The target is a TfoX/Sxy family protein from Amnibacterium sp., or possibly one domain of it. Its site combines a largely hydrophobic stretch of β-strands with neighbouring loops and several lysines and arginines.

Target: MANRVPESDAVFRDVVAGYAGSPAIEVKRMFGSDALCVDGKIACFVNGSGRLVAKLPEETSERLTRVGLAEPMALGGRKPMRGWFSVPLTEEVDWFALAGEAVEHVHALEQDKIDRA

Starting minibinder, 94 residues: SELEEIAEEVRELQRRARELFERKGSAEERKRIFERLNAAIDRIERLLAELERRGEERGPRERARRERLRRRLRAIGFRLMGLKAEAEEEEEED

This is the structural model for those sequences.
């Protein structure tokens, strides 16, 4: 599991390629890698440790956390950010599916804000 | 070193951003924090691009040093991105 950054980057490039044709999804280059964005917000990317970092629905994050496959993510501060999790590259996890969930989740959150304005 | 200077700036930005949101700083104060965060992010991106260009002409020991520096710059960049995301969530809650 340790030091799998090159493999993680390659897998995520394939994930990004799979979503890049979608008109609602934006790909933003960040720090030598790509991030999937929707509605001007980041939904997921791969961090410097080779883990997928994504904003996930509560049902998904609770499920993955129960089996030790998701950890709350603290990117810029000392505390985890609400809804953000890091997920390792393993056979037990489908990063392509999770990226889709993250994009849909972020989109839904942004639509909810518009509906409440 | 430039790396250490950037790391210090990031820590100061983190402290300032946290203080600002705790006391519910003005829209102008929040805008200035976002501007500083974006500028720092741009600086990290430029340093990473420069590092990539310079390393193509160097030997194995310089390549290893470059890789360590790249990893540190990327870590700072992700920290800045996280601070920006946290600040955006705090702003949206207000």
């Amino acid at each position: 599991m340790a030091n799998r950054v090159p493999e993680s980057d390659a897998v995520f490039r394939d994930v990004v390629a799979g979503y890049a044709g979608s008109p609602a999804i934006e790909v933003k280059r960040m720090f030598g890698s790509d991030a999937l964005c929707v509605d001007g917000k980041i939904a997921c990317f791969v961090n410097g440790s080779g883990r997928l970092v994504a904003k996930l629905p509560e049902e998904t994050s609770e499920r993955l956390t129960r089996v030790g496959l998701a950890e709350p993510m603290a990117l810029g501060g000392r505390k985890p950010m609400r809804g953000w999790f890091s997920v390792p590259l393993t056979e037990e996890v489908d990063w392509f599916a999770l990226a889709g969930e993250a994009v849909e989740h972020v989109h839904a959150l942004e639509q909810d804000k518009i509906d409440r304005a | 070193s430039e790396l250490e200077e950037i790391a210090e700036e990031v820590r100061e930005l983190q402290r300032r951003a946290r203080e600002l949101f705790e006391r519910k700083g003005s829209a102008e104060e929040r805008k200035r924090i976002f501007e500083r965060l974006n500028a720092a992010i741009d600086r990290i991106e430029r340093l990473l691009a420069e590092l990539e260009r310079r390393g193509e002409e160097r030997g194995p020991r310089e390549r290893a040093r470059r890789e360590r520096l790249r990893r540190r710059l990327r870590a700072i960049g992700f920290r800045l991105m996280g601070l920006k995301a946290e600040a955006e969530e705090e702003e949206e809650e207000d």

All structures here are computed, and every change in binding is a prediction rather than a measurement. Initially, binder helices 2 and 3 surround the target's loop residue Phe31, and helix 3 continues across the strands. Each variant is made from the best design so far, the parent.

E45M+E86K is predicted to bind worse. In the parent, Glu45 of helix 2 lies against target Met30 and Phe31 and hydrogen-bonds to the latter's backbone, while Glu86 only grazes the target. Methionine cannot replace that bond, but the variant has no reliable pose, so the cause is uncertain.

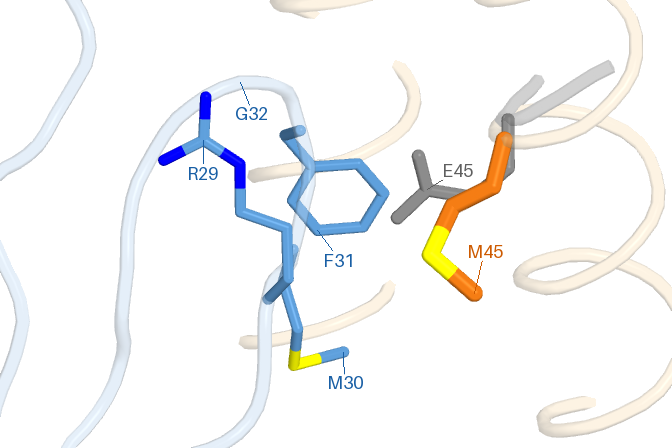
E45M, with the old side chain in gray, the new in orange, and target Arg29 to Gly32 in blue. Throughout, dashed lines are the polar contacts of just the one model drawn; the text goes by what most predictions agree on, which may be fewer bonds.

Q14R+E45Y also weakens predicted binding. Gln14 of helix 1 hardly reaches target Gly76 and Gly77, and again the variant cannot be placed confidently. Losing Glu45 is the common factor, though neither variant isolates it.

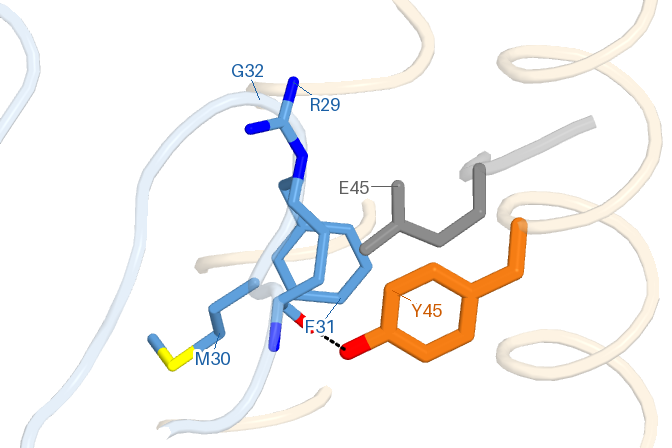
E45Y beside target Met30, Phe31 and Gly32.

L48V+L83M leaves computed binding about the same. Binder position 48 still touches target Phe31, and position 83 still touches target Gly76, so these hydrophobic swaps seem tolerated. Neither is kept.

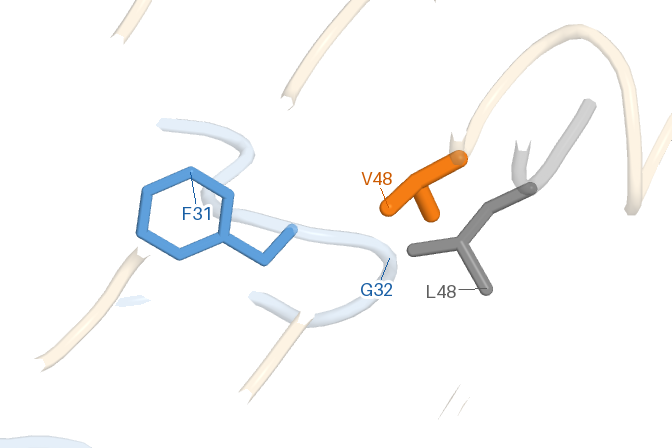
L48V with target Phe31 and Gly32.

R72E+G82L is predicted to bind far more tightly and becomes the parent. Position 72 has no lasting contact either way. Gly82 of helix 3 scarcely meets the target, whereas leucine rests against target Phe45, Met73, Leu75 and Met81. Filling that hydrophobic patch is the likely gain, although R72E may contribute. The binder also shifts, so that its Phe34, Leu37 and Asn38 take over target Phe31 from Ile44 and Glu45.

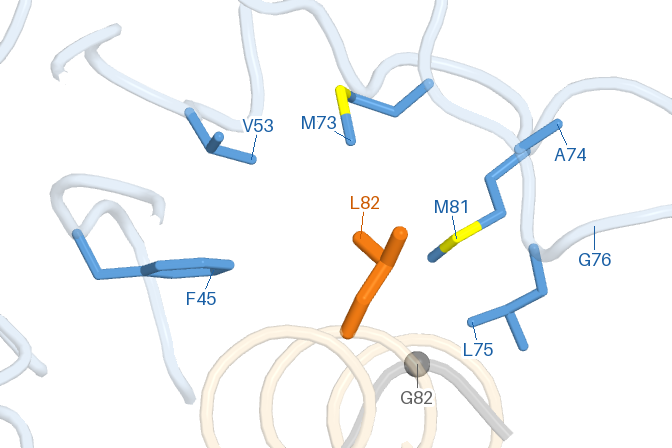
G82L among target Phe45, Met73, Leu75 and Met81.

With F34L+L82V, computed binding drops sharply. Leu34 loses the ring's contact with target Phe31, and Val82 meets target Met81 and Trp84. Helix 2 slips back toward its starting arrangement, using Ile44, Glu45 and Leu48. Either mutation could be responsible on this evidence.

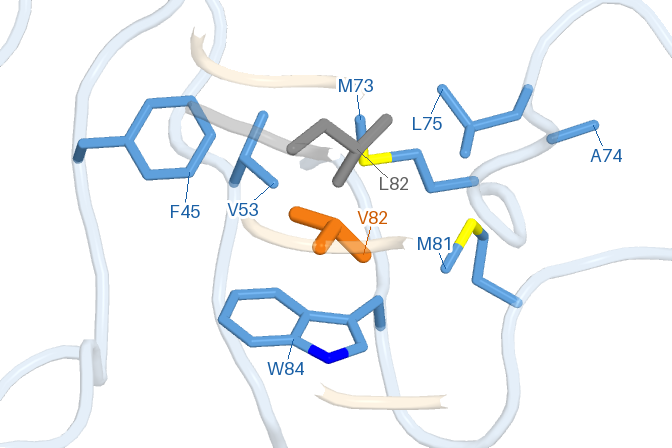
L82V with target Phe45, Met81 and Trp84.

L82V alone is predicted to bind better and is carried forward. Valine keeps target Phe45 and Leu75, though its reduced reach does not explain the gain. The comparison does implicate F34L in the previous loss, suggesting that an aromatic partner suits target Phe31.

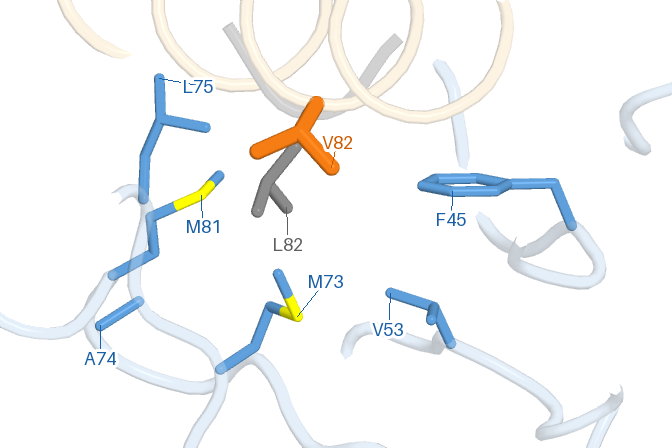
L82V near target Phe45, Met73 and Leu75.

F78Y+K84E makes no clear difference to predicted binding, and the parent stays. Tyr78 keeps target Asn47 while trading Phe45 and Met73 for Gly48. Glu84 still lies against target Phe31 and Ile42, so its carbon chain may matter more than its charge.

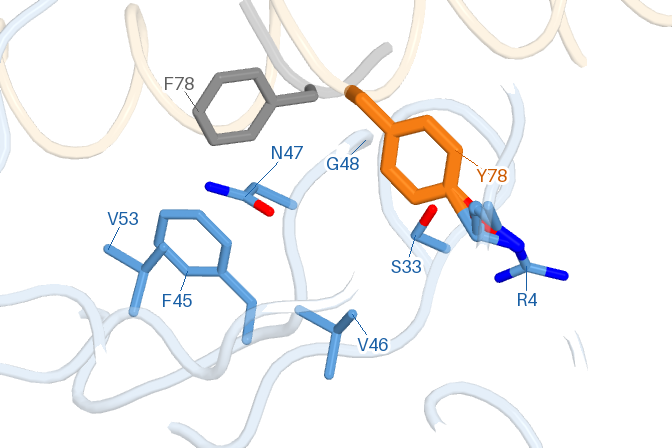
F78Y beside target Phe45, Asn47 and Gly48.

With R74K+E88Q, the modelled interface improves, giving a new parent. Lys74 exchanges arginine's salt bridge to target Asp9 for a hydrogen bond to the backbone of target Gly32. Gln88 retains glutamate's hydrogen bond to the backbone of target Ile42, which evidently needs no charge. Nearby, binder Glu89 gains target Trp84 and binder Glu91 pairs with target Lys41. The two mutations' contributions cannot be separated.

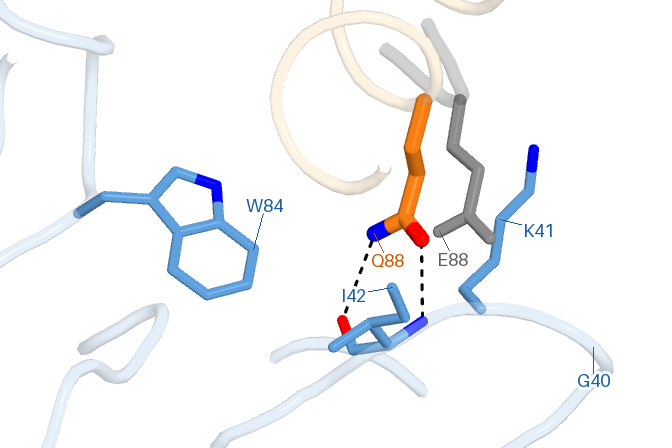
E88Q with target Lys41, Ile42 and Trp84.

F21W+L80K is predicted to bind far worse. The parent's Phe21, on helix 1, leans on target Leu75 and Arg78, and its Leu80 touches target Phe31. Tryptophan may be too bulky, or lysine's charge unwelcome beside that ring, but there is no dependable pose to check.

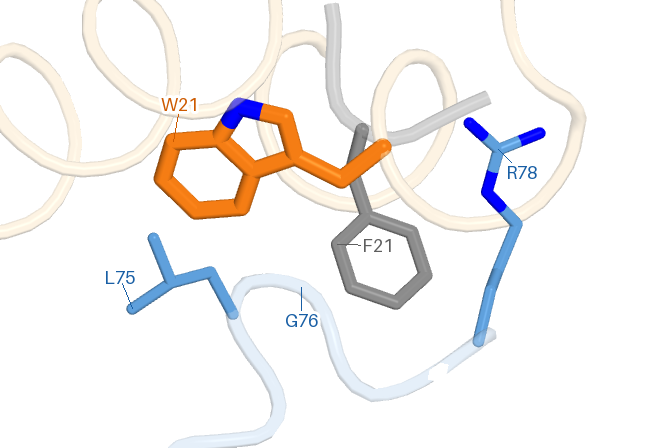
F21W near target Leu75, Gly76 and Arg78.

Predicted binding is much weaker for N38H+V82Q. His38 touches target Met30 and Phe31 but lacks asparagine's hydrogen bond to the Phe31 backbone. Gln82 brings a polar amide into the hydrophobic patch, losing target Leu75 and Met81, both of which valine reaches in this parent. Either change could be costly.

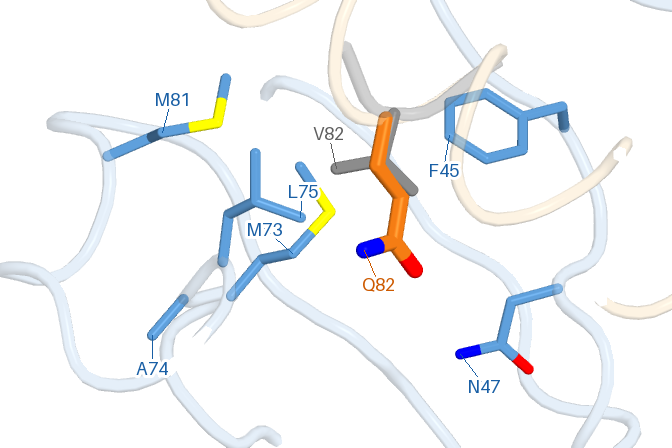
V82Q among target Phe45, Met73, Leu75 and Met81.

M81L is predicted to bind much more weakly. The binder's Met81 spans target Met30, Phe31, Ser33, Ala35 and Phe45, whereas leucine keeps the first two and adds Ile42. The pose moves, and binder Phe21 leaves target Leu75 and Arg78. Methionine's long, flexible chain probably fits where a branched one cannot.

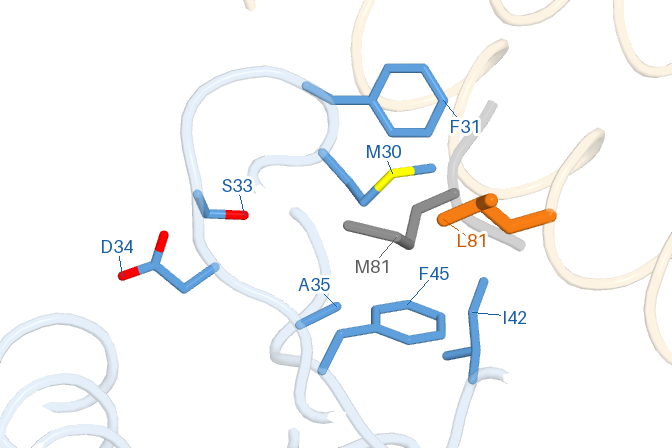
M81L with target Met30, Phe31, Ala35, Ile42 and Phe45.

With L48Y, the modelled interface deteriorates markedly. Leu48 has no stable contact in this parent, while tyrosine reaches target Phe31 and Gly32 and hydrogen-bonds to the Phe31 backbone. However, the binder shifts and its Phe21 loses target Arg78. The added contacts seem to come at the expense of the overall fit.

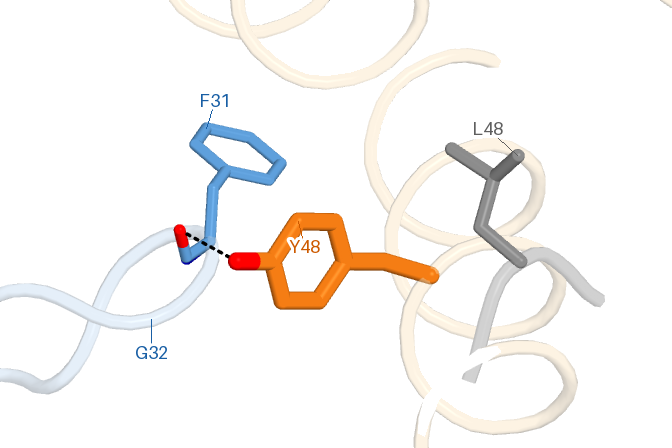
L48Y by target Phe31 and Gly32, with the old binder overlaid on the new pose.

L48Y+M81L is likewise predicted to bind far worse. Each new side chain makes the contacts it made alone, and the displaced binder loses Phe34's hold on target Phe31. Neither mutation rescues the other.

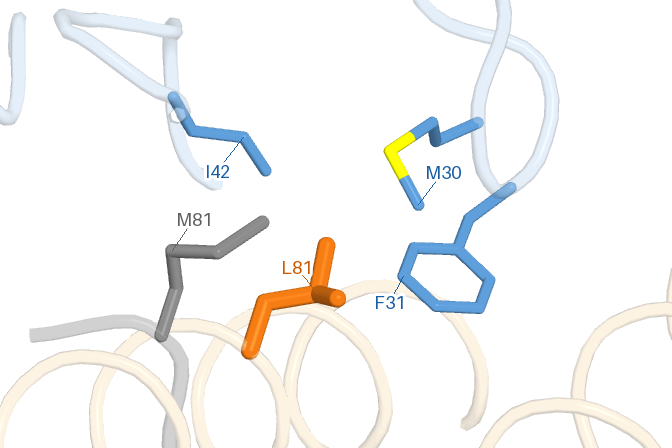
M81L by target Met30, Phe31 and Ile42, with the old binder overlaid on the new pose.

F78L leaves predicted binding essentially level and is not kept. Leucine retains target Gly48 but loses Asn47, while binder Lys74 switches from target Gly32 to Asp9. Position 78 apparently does not need a ring.

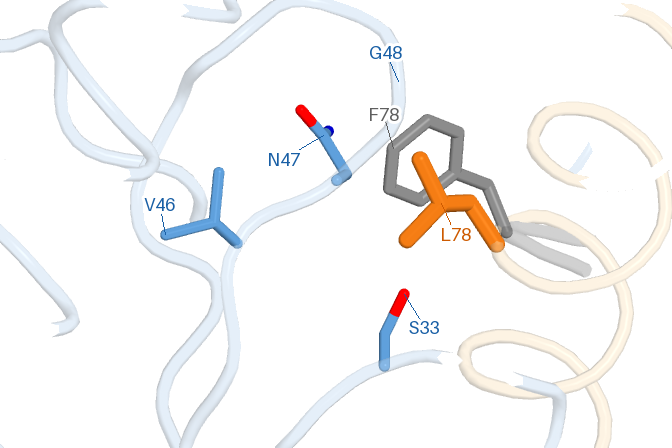
F78L beside target Asn47 and Gly48.

E86L sends computed binding steeply down. Leucine preserves the contact with target Met81 but cannot form glutamate's salt bridge to target Arg78. The pose shifts and binder Phe21 comes off the same loop, suggesting that the charge pair helps anchor this side of the interface.

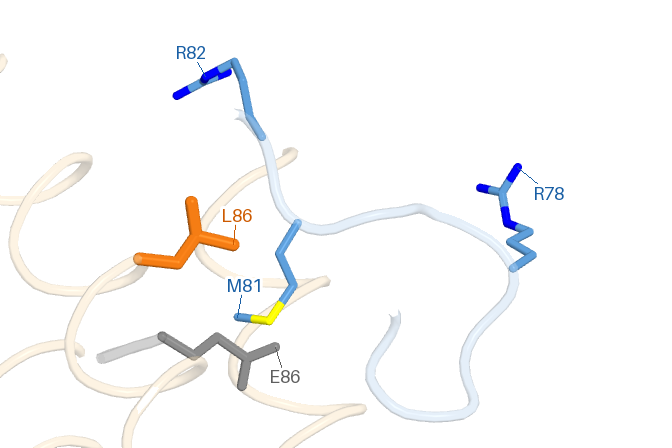
E86L with target Arg78, Met81 and Arg82.

L83I+E91D is predicted to bind far more weakly. Ile83 still touches target Leu75, but Asp91 loses the salt bridge to target Lys41, and the binder moves. Aspartate may be too short, or β-branched isoleucine may sit poorly in the helix.

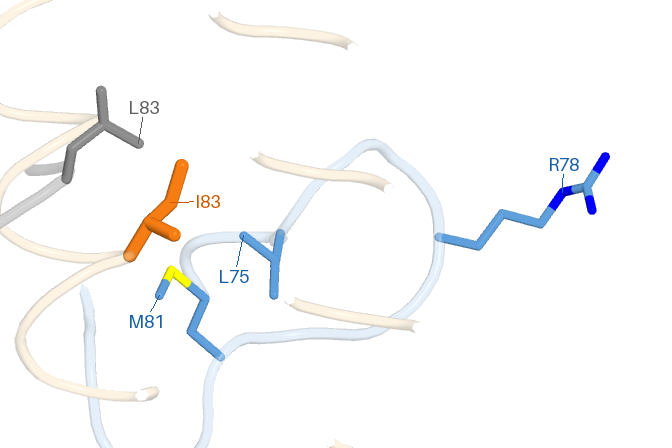
L83I near target Leu75, Arg78 and Met81.

For Q88F, predicted binding is far weaker. Phenylalanine cannot supply glutamine's hydrogen bond to the backbone of target Ile42. It finds no lasting contact and the binder adopts a different pose, consistent with a polar anchor being needed here.

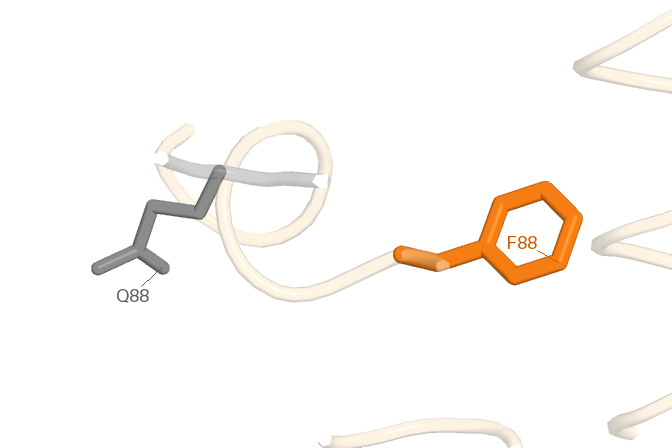
Q88F with the old binder overlaid on the new pose and no target residue close enough to draw.

A85R is predicted to bind much worse. Alanine sits against target Phe45 and Trp84. Arginine gives up Phe45, reaches target Met81 and hydrogen-bonds to the backbone of target Ile42, while binder Phe21 loses its loop contacts. A small residue probably lets helix 3 lie close to the strands.

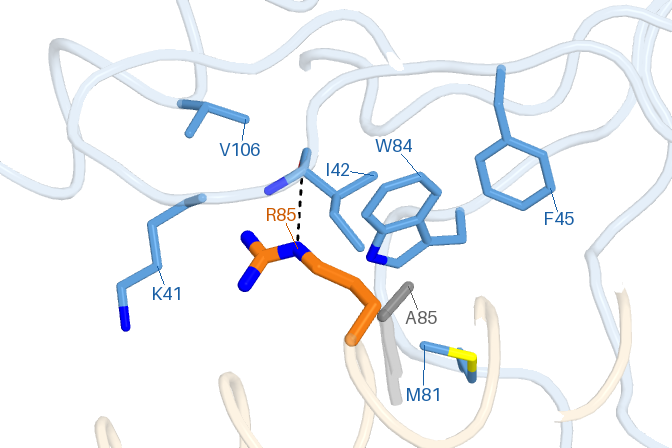
A85R among target Ile42, Phe45, Met81 and Trp84.

With Q88Y+E92D, computed binding falls a long way. Tyr88 touches target Lys41 but loses the bond to target Ile42, echoing Q88F, and the pose shifts. Asp92 no longer sits near the like charge of target Glu110 and only brushes target Lys113, but any relief is apparently outweighed.

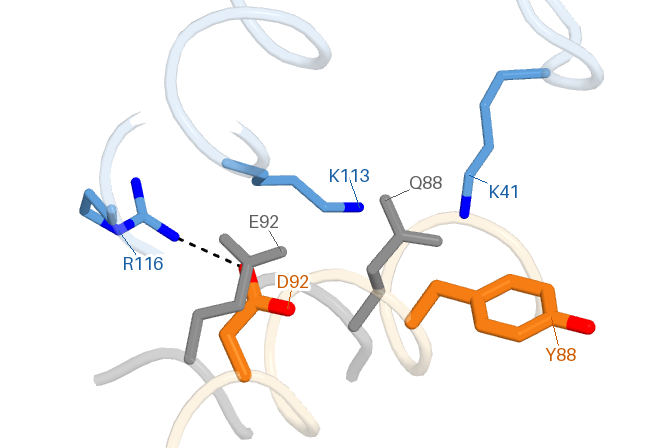
Q88Y+E92D by target Lys41, Lys113 and Arg116, with the old binder overlaid on the new pose.

The best design overall is R72E+R74K+G82V+E88Q, which is predicted to bind far better than the start and has a confidently modelled interface.

Final sequence: SELEEIAEEVRELQRRARELFERKGSAEERKRIFERLNAAIDRIERLLAELERRGEERGPRERARRERLRRELKAIGFRLMVLKAEAQEEEEED

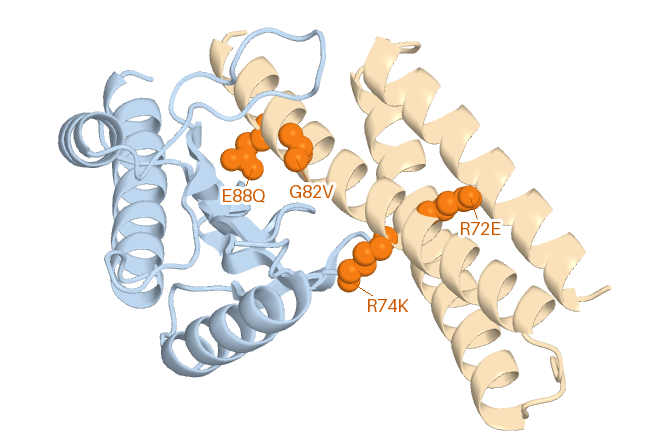
The final complex, with the target pale blue, the binder pale orange, and side chains that differ from the start as orange spheres.

The predictions favor a binder whose helix 3 fits closely against the target's hydrophobic surface, with methionine at 81, a compact hydrophobe at 82 (valine over leucine) and a small residue at 85. Target Phe31 is best met by binder Phe34, Ile41 and Leu80, with Asn38 bonding to its backbone. The target loop carrying Leu75 and Arg78 is held by binder Phe21, Leu83 and Glu86. Further along, the favored binder has Gln88 bonding to the backbone of target Ile42, and glutamates at 89 and 91 facing target Lys55 and Lys41.

Binder positions 78 and 84 appear more forgiving. The predictions argue against leucine at 81 or 86, arginine at 85, aromatics at 88 and tyrosine at 48. Be wary of any new local contact that pulls binder Phe21 away from target Arg78, since that loss repeatedly accompanies much weaker predicted binding.